Substitutions in a nanobody against a ParB/Sulfiredoxin domain-containing protein

The starting design was a 126-residue nanobody: QVQLVESGGGSVQAGGSLRLSCAASGNTASIYVAGWFRQAPGKEREGVAALSYSRGTTYYADSVKGRFTVSLDNAKNTVYLQMNSLKPEDTALYYCAAITVLPGADRYYEFVIWYWGQGTQVTVSA

It sat mainly along a helical stretch of its target, a ParB/Sulfiredoxin domain-containing protein from Candidatus Shapirobacteria: MTERMVKLDKNVIFPTGYPRKESSINVGRVTRLEDLSLWDIMVDDIDGLLFVFEGNHRVGRALELAEGQEIPLDVERVSFQRKAEILAFQDKMANNGIRNYPDFIQRMQQLRKEK

Computed backbone of the complex, before any changes:
Amino acid sequence: MTERMVKLDKNVIFPTGYPRKESSINVGRVTRLEDLSLWDIMVDDIDGLLFVFEGNHRVGRALELAEGQEIPLDVERVSFQRKAEILAFQDKMANNGIRNYPDFIQRMQQLRKEK
Amino acid sequence: QVQLVESGGGSVQAGGSLRLSCAASGNTASIYVAGWFRQAPGKEREGVAALSYSRGTTYYADSVKGRFTVSLDNAKNTVYLQMNSLKPEDTALYYCAAITVLPGADRYYEFVIWYWGQGTQVTVSA
Repeated sequence: MTERMVKLDKNVIFPTGYPRKESSINVGRVTRLEDLSLWDIMVDDIDGLLFVFEGNHRVGRALELAEGQEIPLDVERVSFQRKAEILAFQDKMANNGIRNYPDFIQRMQQLRKEK
Repeated sequence: QVQLVESGGGSVQAGGSLRLSCAASGNTASIYVAGWFRQAPGKEREGVAALSYSRGTTYYADSVKGRFTVSLDNAKNTVYLQMNSLKPEDTALYYCAAITVLPGADRYYEFVIWYWGQGTQVTVSA
């Protein structure tokens, strides 16, 4: 696993989980990128696309705050087996309306507005 | 809940072709990805090809790109591996695999379940 400076780009970085209400609210309290904890954000690199293994809500918030800026991420090349698992879960997420970070972010915003 | 049965293995001379079949039964509606792995004597099992059921996306090991094609026949619940331009290095026991994801899973690594067939032998002679 290698730390790299990665451009925040919603066409390159993809979530691998569903937004949760408490996490969505918690990251929403952070209003500046430099105040966001970027520790332990890990991504899997599949043919130049980055799938977030850990830190889904924080990456979503970073994209909301400062798309186009670079942040440090721990990047890992993954086995064929891991690629197949990510592909399967991405299909499940897409079937449930979360295809990409724009969808993930929209859901986070909705969850923050609920009672 | 898912059963997988491979067929189509056999012996062939280098340059030849074979088509492997993997018939799935049981709760096949829960399958999101299916694919092929292989294991040669004295080597670790390696991935060969995978296919997404809903999007049709395919992924191949570098060693088989351009020679092997994975495909799906939904009506028959069968995944195929068309193997062309076979080499002695392709000799292995070939396994079909399928991946399901349980309802309620929040992360891909918590509730991903693999099912495996028992394998079909492919032997390529020089």

All structures and binding outcomes here were computed, not measured in an assay. The binder's framework met target Phe80, CDR1 lay over target Ala88, and CDR2 hydrogen-bonded to target Lys83 and Asp91. CDR3 ran along the target from Gln81 to Lys92 and also reached Thr16, Asp44 and Phe53. Each design was made from, and compared with, the parent sequence, meaning the best design up to that point.

1. Benchmarked against the starting design, glutamate in place of Tyr108 ranked higher for predicted binding and was carried forward. This CDR3 tyrosine had touched target Thr16, Phe53, Ile86 and Phe89 and hydrogen-bonded to Asp44 and Arg82, whereas glutamate found no lasting partner. The benefit may have come from CDR2, which gained contacts with target Asp91, Ala94 and Asn95.

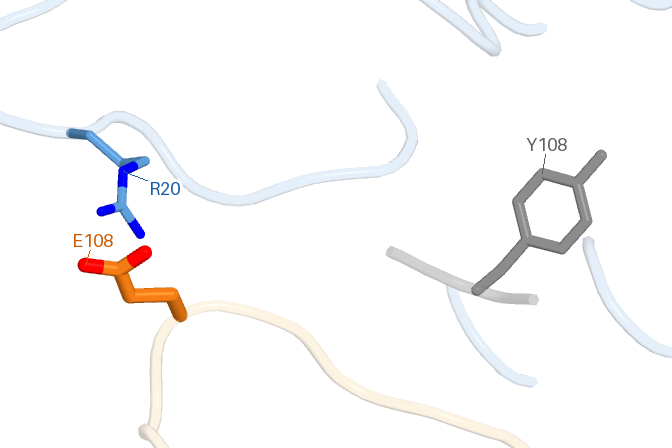
Glutamate (orange) in place of Tyr108 (gray), with target Arg20 (blue) and the old binder overlaid on the new pose. The close-ups each come from a single predicted structure, whose polar contacts are dashed; the text goes by what most predictions agree on, which may be fewer bonds.

2. Serine in place of Arg55, with aspartate in place of Glu108, tended to leave predicted binding alone, and neither was kept. Serine gave up the arginine's contacts with target Gln90 and Ala94 and only grazed Asp91. Aspartate met target Arg20, possibly offsetting the losses in CDR2.

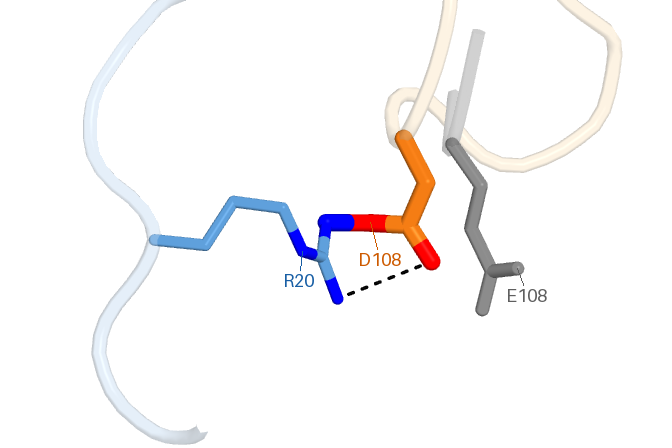
Aspartate in place of Glu108, with target Arg20.

3. With tyrosine in place of both Glu108 and Trp114, modelled binding moved sharply downward, and the pair was dropped. The binder could not be placed reliably, so its new contacts were unknown. The tryptophan had rested against target Gln81, Ala84 and Glu85 and hydrogen-bonded to Glu85, a fit that a smaller ring may not reproduce.

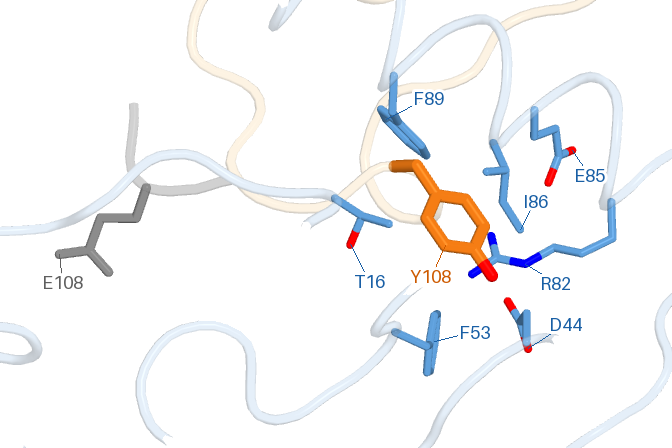
Tyrosine in place of Glu108, overlaid on the earlier pose, with target residues including Asp44, Arg82 and Phe89.

4. For arginine in place of Ser54 and isoleucine in place of Val101, the predicted binding outlook was positive, and both entered the parent sequence. Arginine exchanged the serine's side-chain hydrogen bonds to target Asp91 and Asn95 for a salt bridge with Asp91. Isoleucine met the same target residues as valine, Ala88, Phe89 and Lys92, with more nonpolar bulk. Either could have supplied the gain.

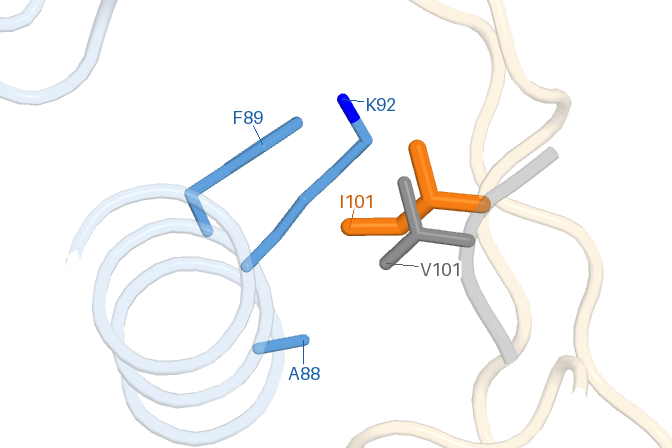
Isoleucine in place of Val101, with target Ala88, Phe89 and Lys92.

5. Aspartate in place of Thr57, with isoleucine in place of Tyr109, made little difference to predicted binding, and the parent sequence stood. Aspartate loosened the threonine's contact with target Leu87, and isoleucine lost the tyrosine's faint touch on target Glu54. Neither contact appeared essential.

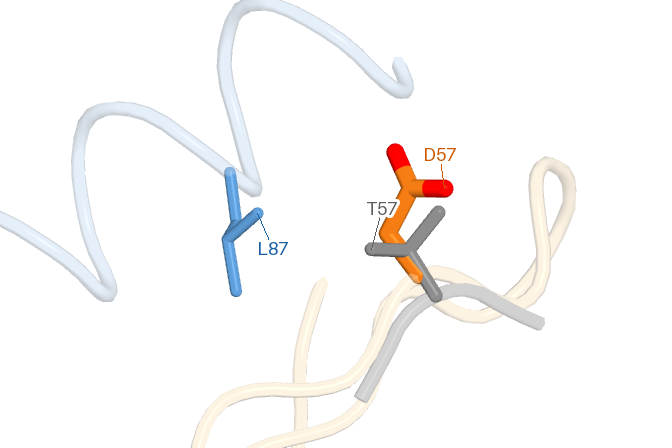
Aspartate in place of Thr57, with target Leu87.

6. Against the parent sequence, valine in place of Arg107 ranked about equally for predicted binding and was not kept. Arginine had brushed target Arg20 and valine merely brushed target Phe89, suggesting a peripheral position.

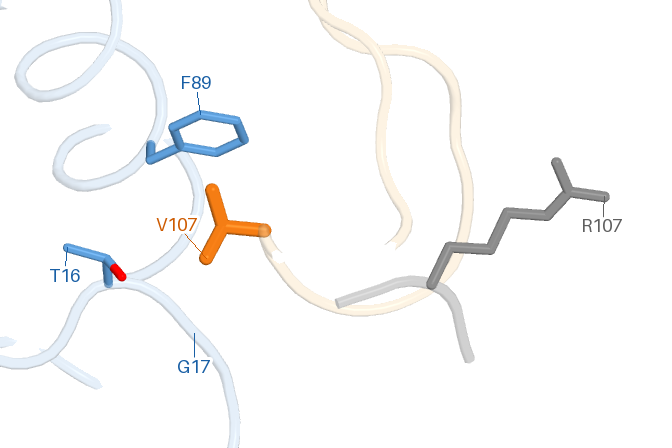
Valine in place of Arg107, with target Thr16, Gly17 and Phe89 and the old binder overlaid on the new pose.

7. Histidine in place of Ala50, with leucine in place of Tyr109, worsened predicted binding, and both were discarded. The framework alanine had touched only target Phe80, while histidine also reached Lys83 and Ala84. Leucine had no stable contact. CDR2 lost contacts with target Phe80, Asp91 and Ala94, so the histidine ring may have crowded the interface, although it was not tested alone.

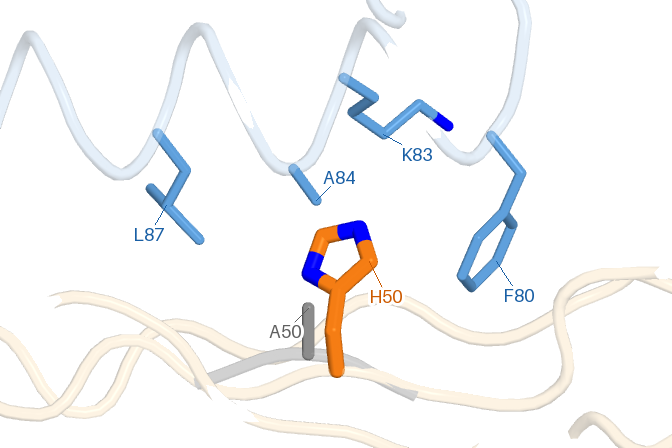
Histidine in place of Ala50, with target Phe80, Lys83, Ala84 and Leu87.

8. With methionine in place of Tyr109, modelled binding moved neither up nor down, leaving the parent sequence unchanged. Tyrosine had only skimmed target Glu54, and methionine settled against nothing on the target.

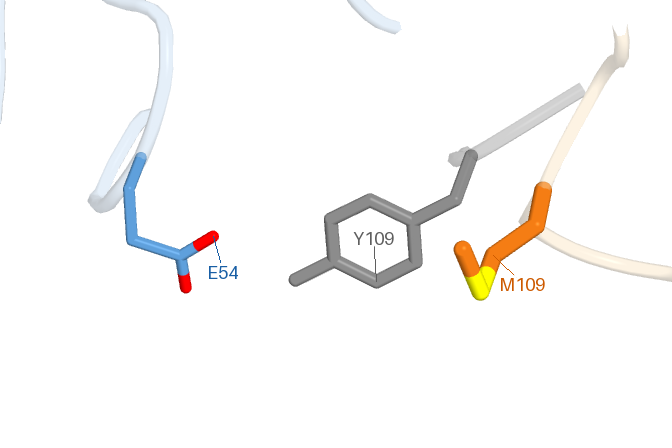
Methionine in place of Tyr109, with target Glu54.

9. For arginine in place of Tyr53, the predicted binding outlook was neutral, and tyrosine stayed. Both residues scarcely reached target Asp91, and the added positive charge formed no salt bridge from this CDR2 position.

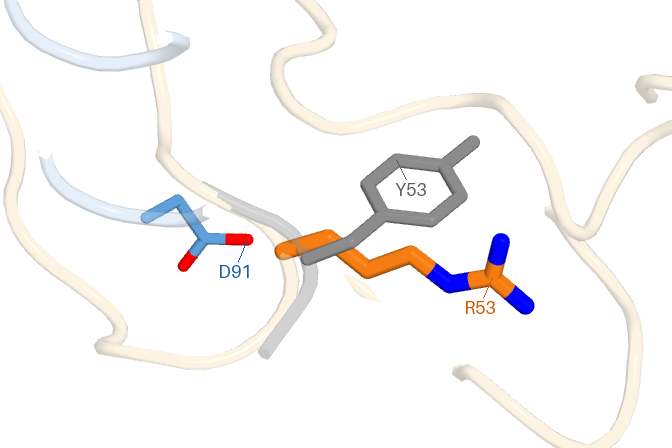
Arginine in place of Tyr53, with target Asp91.

10. Aspartate in place of Ser52 was predicted to impair binding and was rejected. Serine had hydrogen-bonded to target Asp91, whereas aspartate set one negative charge beside another. Repulsion probably unsettled CDR2, where Arg55 lost its backbone hydrogen bond to target Asp91 and binder Thr57 lost contact with target Leu87.

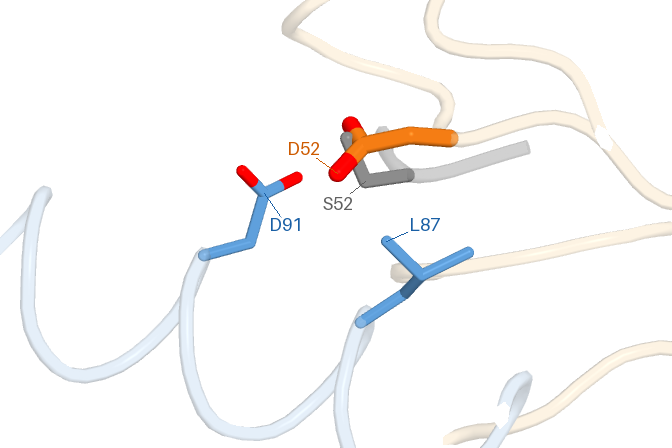
Aspartate in place of Ser52, with target Leu87 and Asp91.

11. The design with lysine in place of Tyr59 and asparagine in place of Asp106 ranked level with the parent sequence for predicted binding and was set aside. Tyrosine had leaned on target Phe80 and Lys83; lysine met target Ile46, Phe80 and Leu87 and formed a salt bridge with Asp47. Asparagine lost a marginal contact with target Arg20. Binder Ser52 also lost its hydrogen bond to target Asp91, perhaps cancelling any gain.

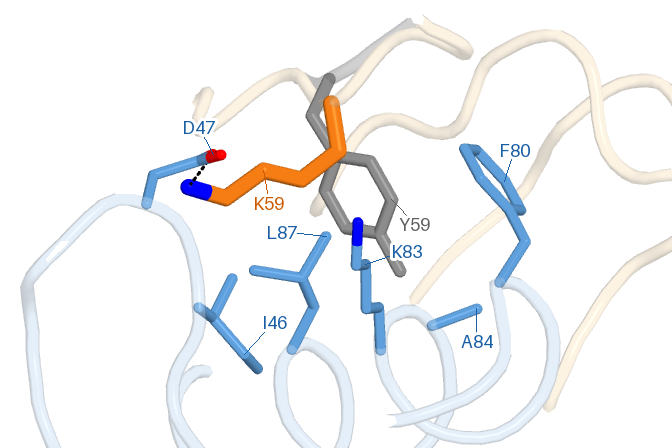
Lysine in place of Tyr59, with target residues including Ile46, Asp47, Phe80 and Leu87.

12. Lysine in place of Arg54 tended to leave predicted binding unchanged, so arginine remained. Lysine preserved contact with target Asp91 and Asn95 but not the salt bridge, while binder Tyr53 gained a backbone hydrogen bond to target Asp91. That particular bridge seemed replaceable.

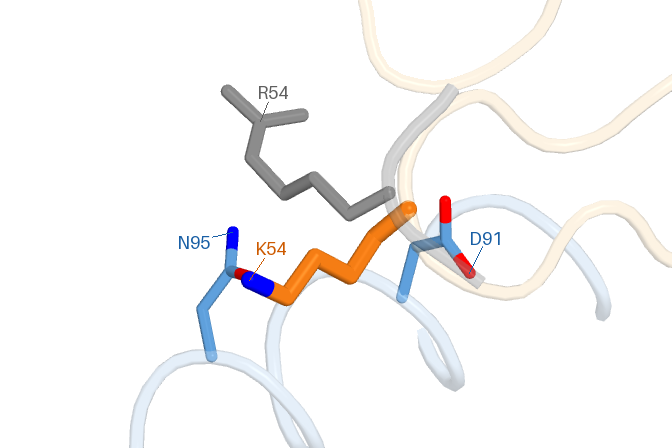
Lysine in place of Arg54, with target Asp91 and Asn95.

13. With tyrosine in place of Glu108, modelled binding hardly moved, and glutamate was retained. Glutamate had only grazed the target, whereas tyrosine recovered contacts with target Thr16, Asp44, Phe53, Arg82, Ile86 and Phe89. Salt bridges from binder Arg54 to target Asp91 and from binder Glu110 to target Lys92 disappeared, suggesting a trade-off. The result pointed to the loss of binder Trp114 as the likelier cause of the drop in design 3, though the parent sequences differed.

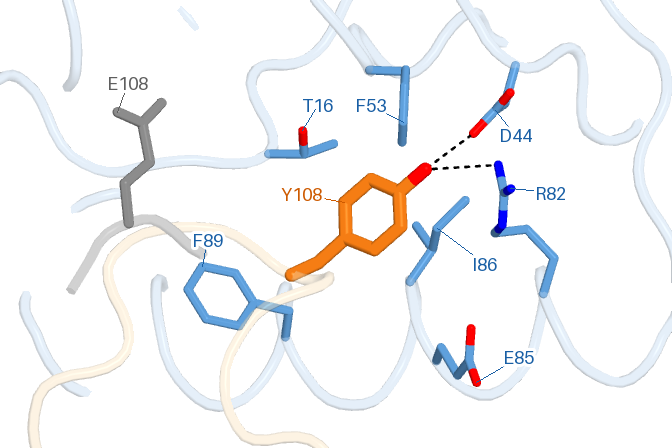
Tyrosine in place of Glu108, with target residues including Thr16, Asp44 and Phe53 and the old binder overlaid on the new pose.

14. For lysine in place of Tyr109, the computed binding outlook was neutral, and the parent sequence held. Despite its positive charge, lysine did not engage target Glu54, which the tyrosine had lightly touched.

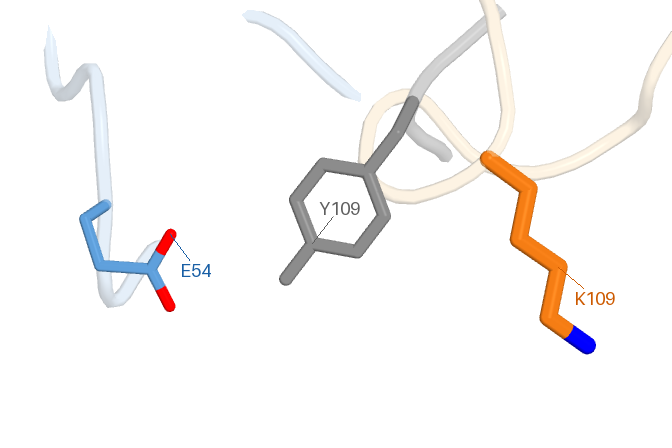
Lysine in place of Tyr109, with target Glu54.

15. Glycine in place of Arg55 made no clear difference to predicted binding and was not adopted. Packing against target Asp91 and Ala94 vanished, but the backbone hydrogen bond to Asp91 survived. The main chain may have mattered more here than the side chain.

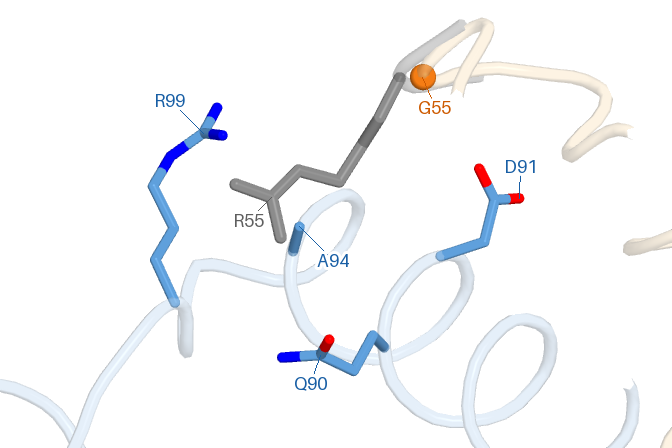
Glycine in place of Arg55, with target Gln90, Asp91, Ala94 and Arg99.

16. Benchmarked against the parent sequence, arginine in place of Ser52 ranked higher for predicted binding and was carried forward. It replaced the serine's hydrogen bond to target Asp91 with a salt bridge and lay against target Leu87. Binder Arg55 gained a bridge to the same aspartate as binder Arg54 lost its own. Together with design 10, this suggested that charge complementarity mattered at position 52.

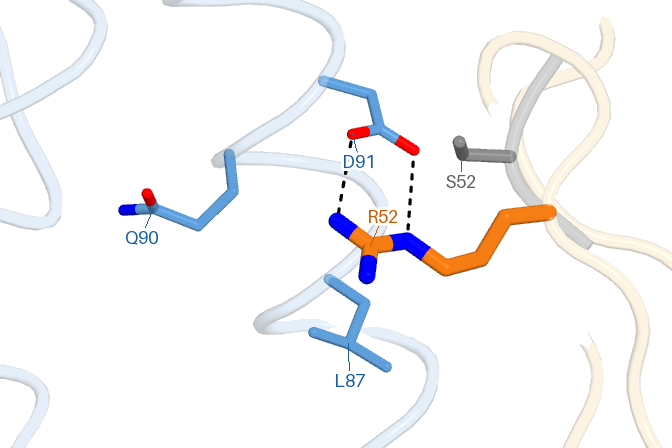
Arginine in place of Ser52, with target Leu87, Gln90 and Asp91.

17. Phenylalanine in place of Tyr59, with methionine in place of Tyr109, improved predicted binding, and both were kept. Phenylalanine shed the tyrosine's hydrogen bonds to the target backbone but still covered target Phe80, Lys83, Ala84 and Leu87. Methionine settled against target Arg82, Ile86 and Phe89, whereas binder Tyr109 had lacked a stable partner. Better nonpolar packing was a plausible cause. Methionine alone had been neutral in design 8, however, so any contribution from it probably depended on the other substitutions.

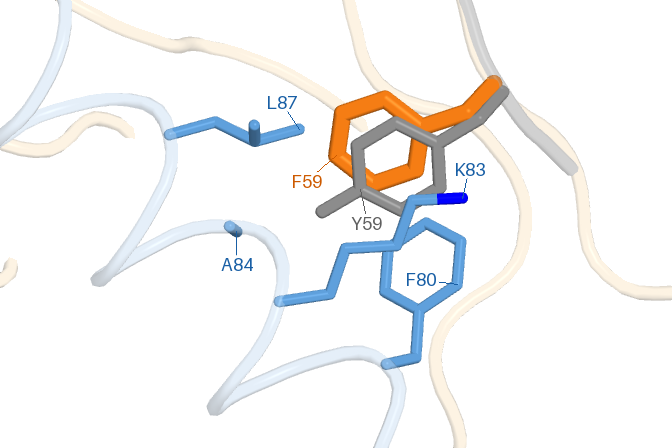
Phenylalanine in place of Tyr59, with target Phe80, Lys83, Ala84 and Leu87.

Design 17 was the best overall: QVQLVESGGGSVQAGGSLRLSCAASGNTASIYVAGWFRQAPGKEREGVAALRYRRGTTFYADSVKGRFTVSLDNAKNTVYLQMNSLKPEDTALYYCAAITILPGADREMEFVIWYWGQGTQVTVSA

It differed from the start by Arg52, Arg54, Phe59, Ile101, Glu108 and Met109. It ranked far higher than the starting design for predicted binding, and its interface was modelled with confidence.

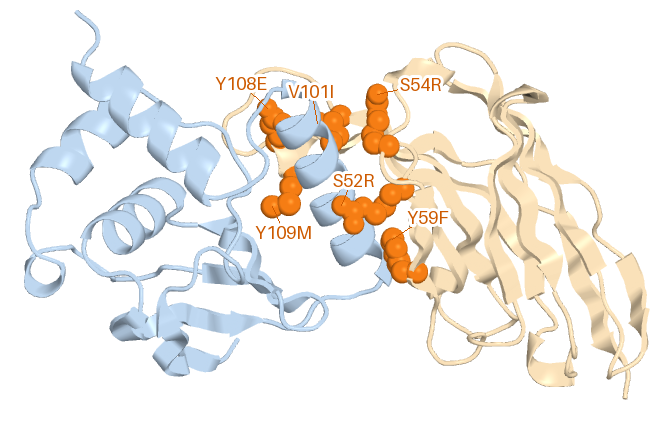
The final complex, with the target pale blue, the binder pale orange and side chains that differ from the start as orange spheres.

The predictions favored a binder that covered the target's helical face from Phe80 to Lys92 with nonpolar side chains and met target Asp91 with positive charge. Arginine at binder position 52 was the clearest case, while positions 53 to 55 tolerated change. The nonpolar cover came chiefly from binder Tyr32, Val33, Phe37, Ala50, Phe59, Ile99, Ile101 and Met109, with binder Trp114 both resting on and hydrogen-bonding to target Glu85. Several of these were never varied, so their roles were inferred from contacts alone. Binder position 108 did not need an aromatic ring, despite the many contacts one made. The predictions argued against negative charge at binder position 52 and, less certainly because the substitutions came in pairs, against bulk at position 50 or replacing Trp114.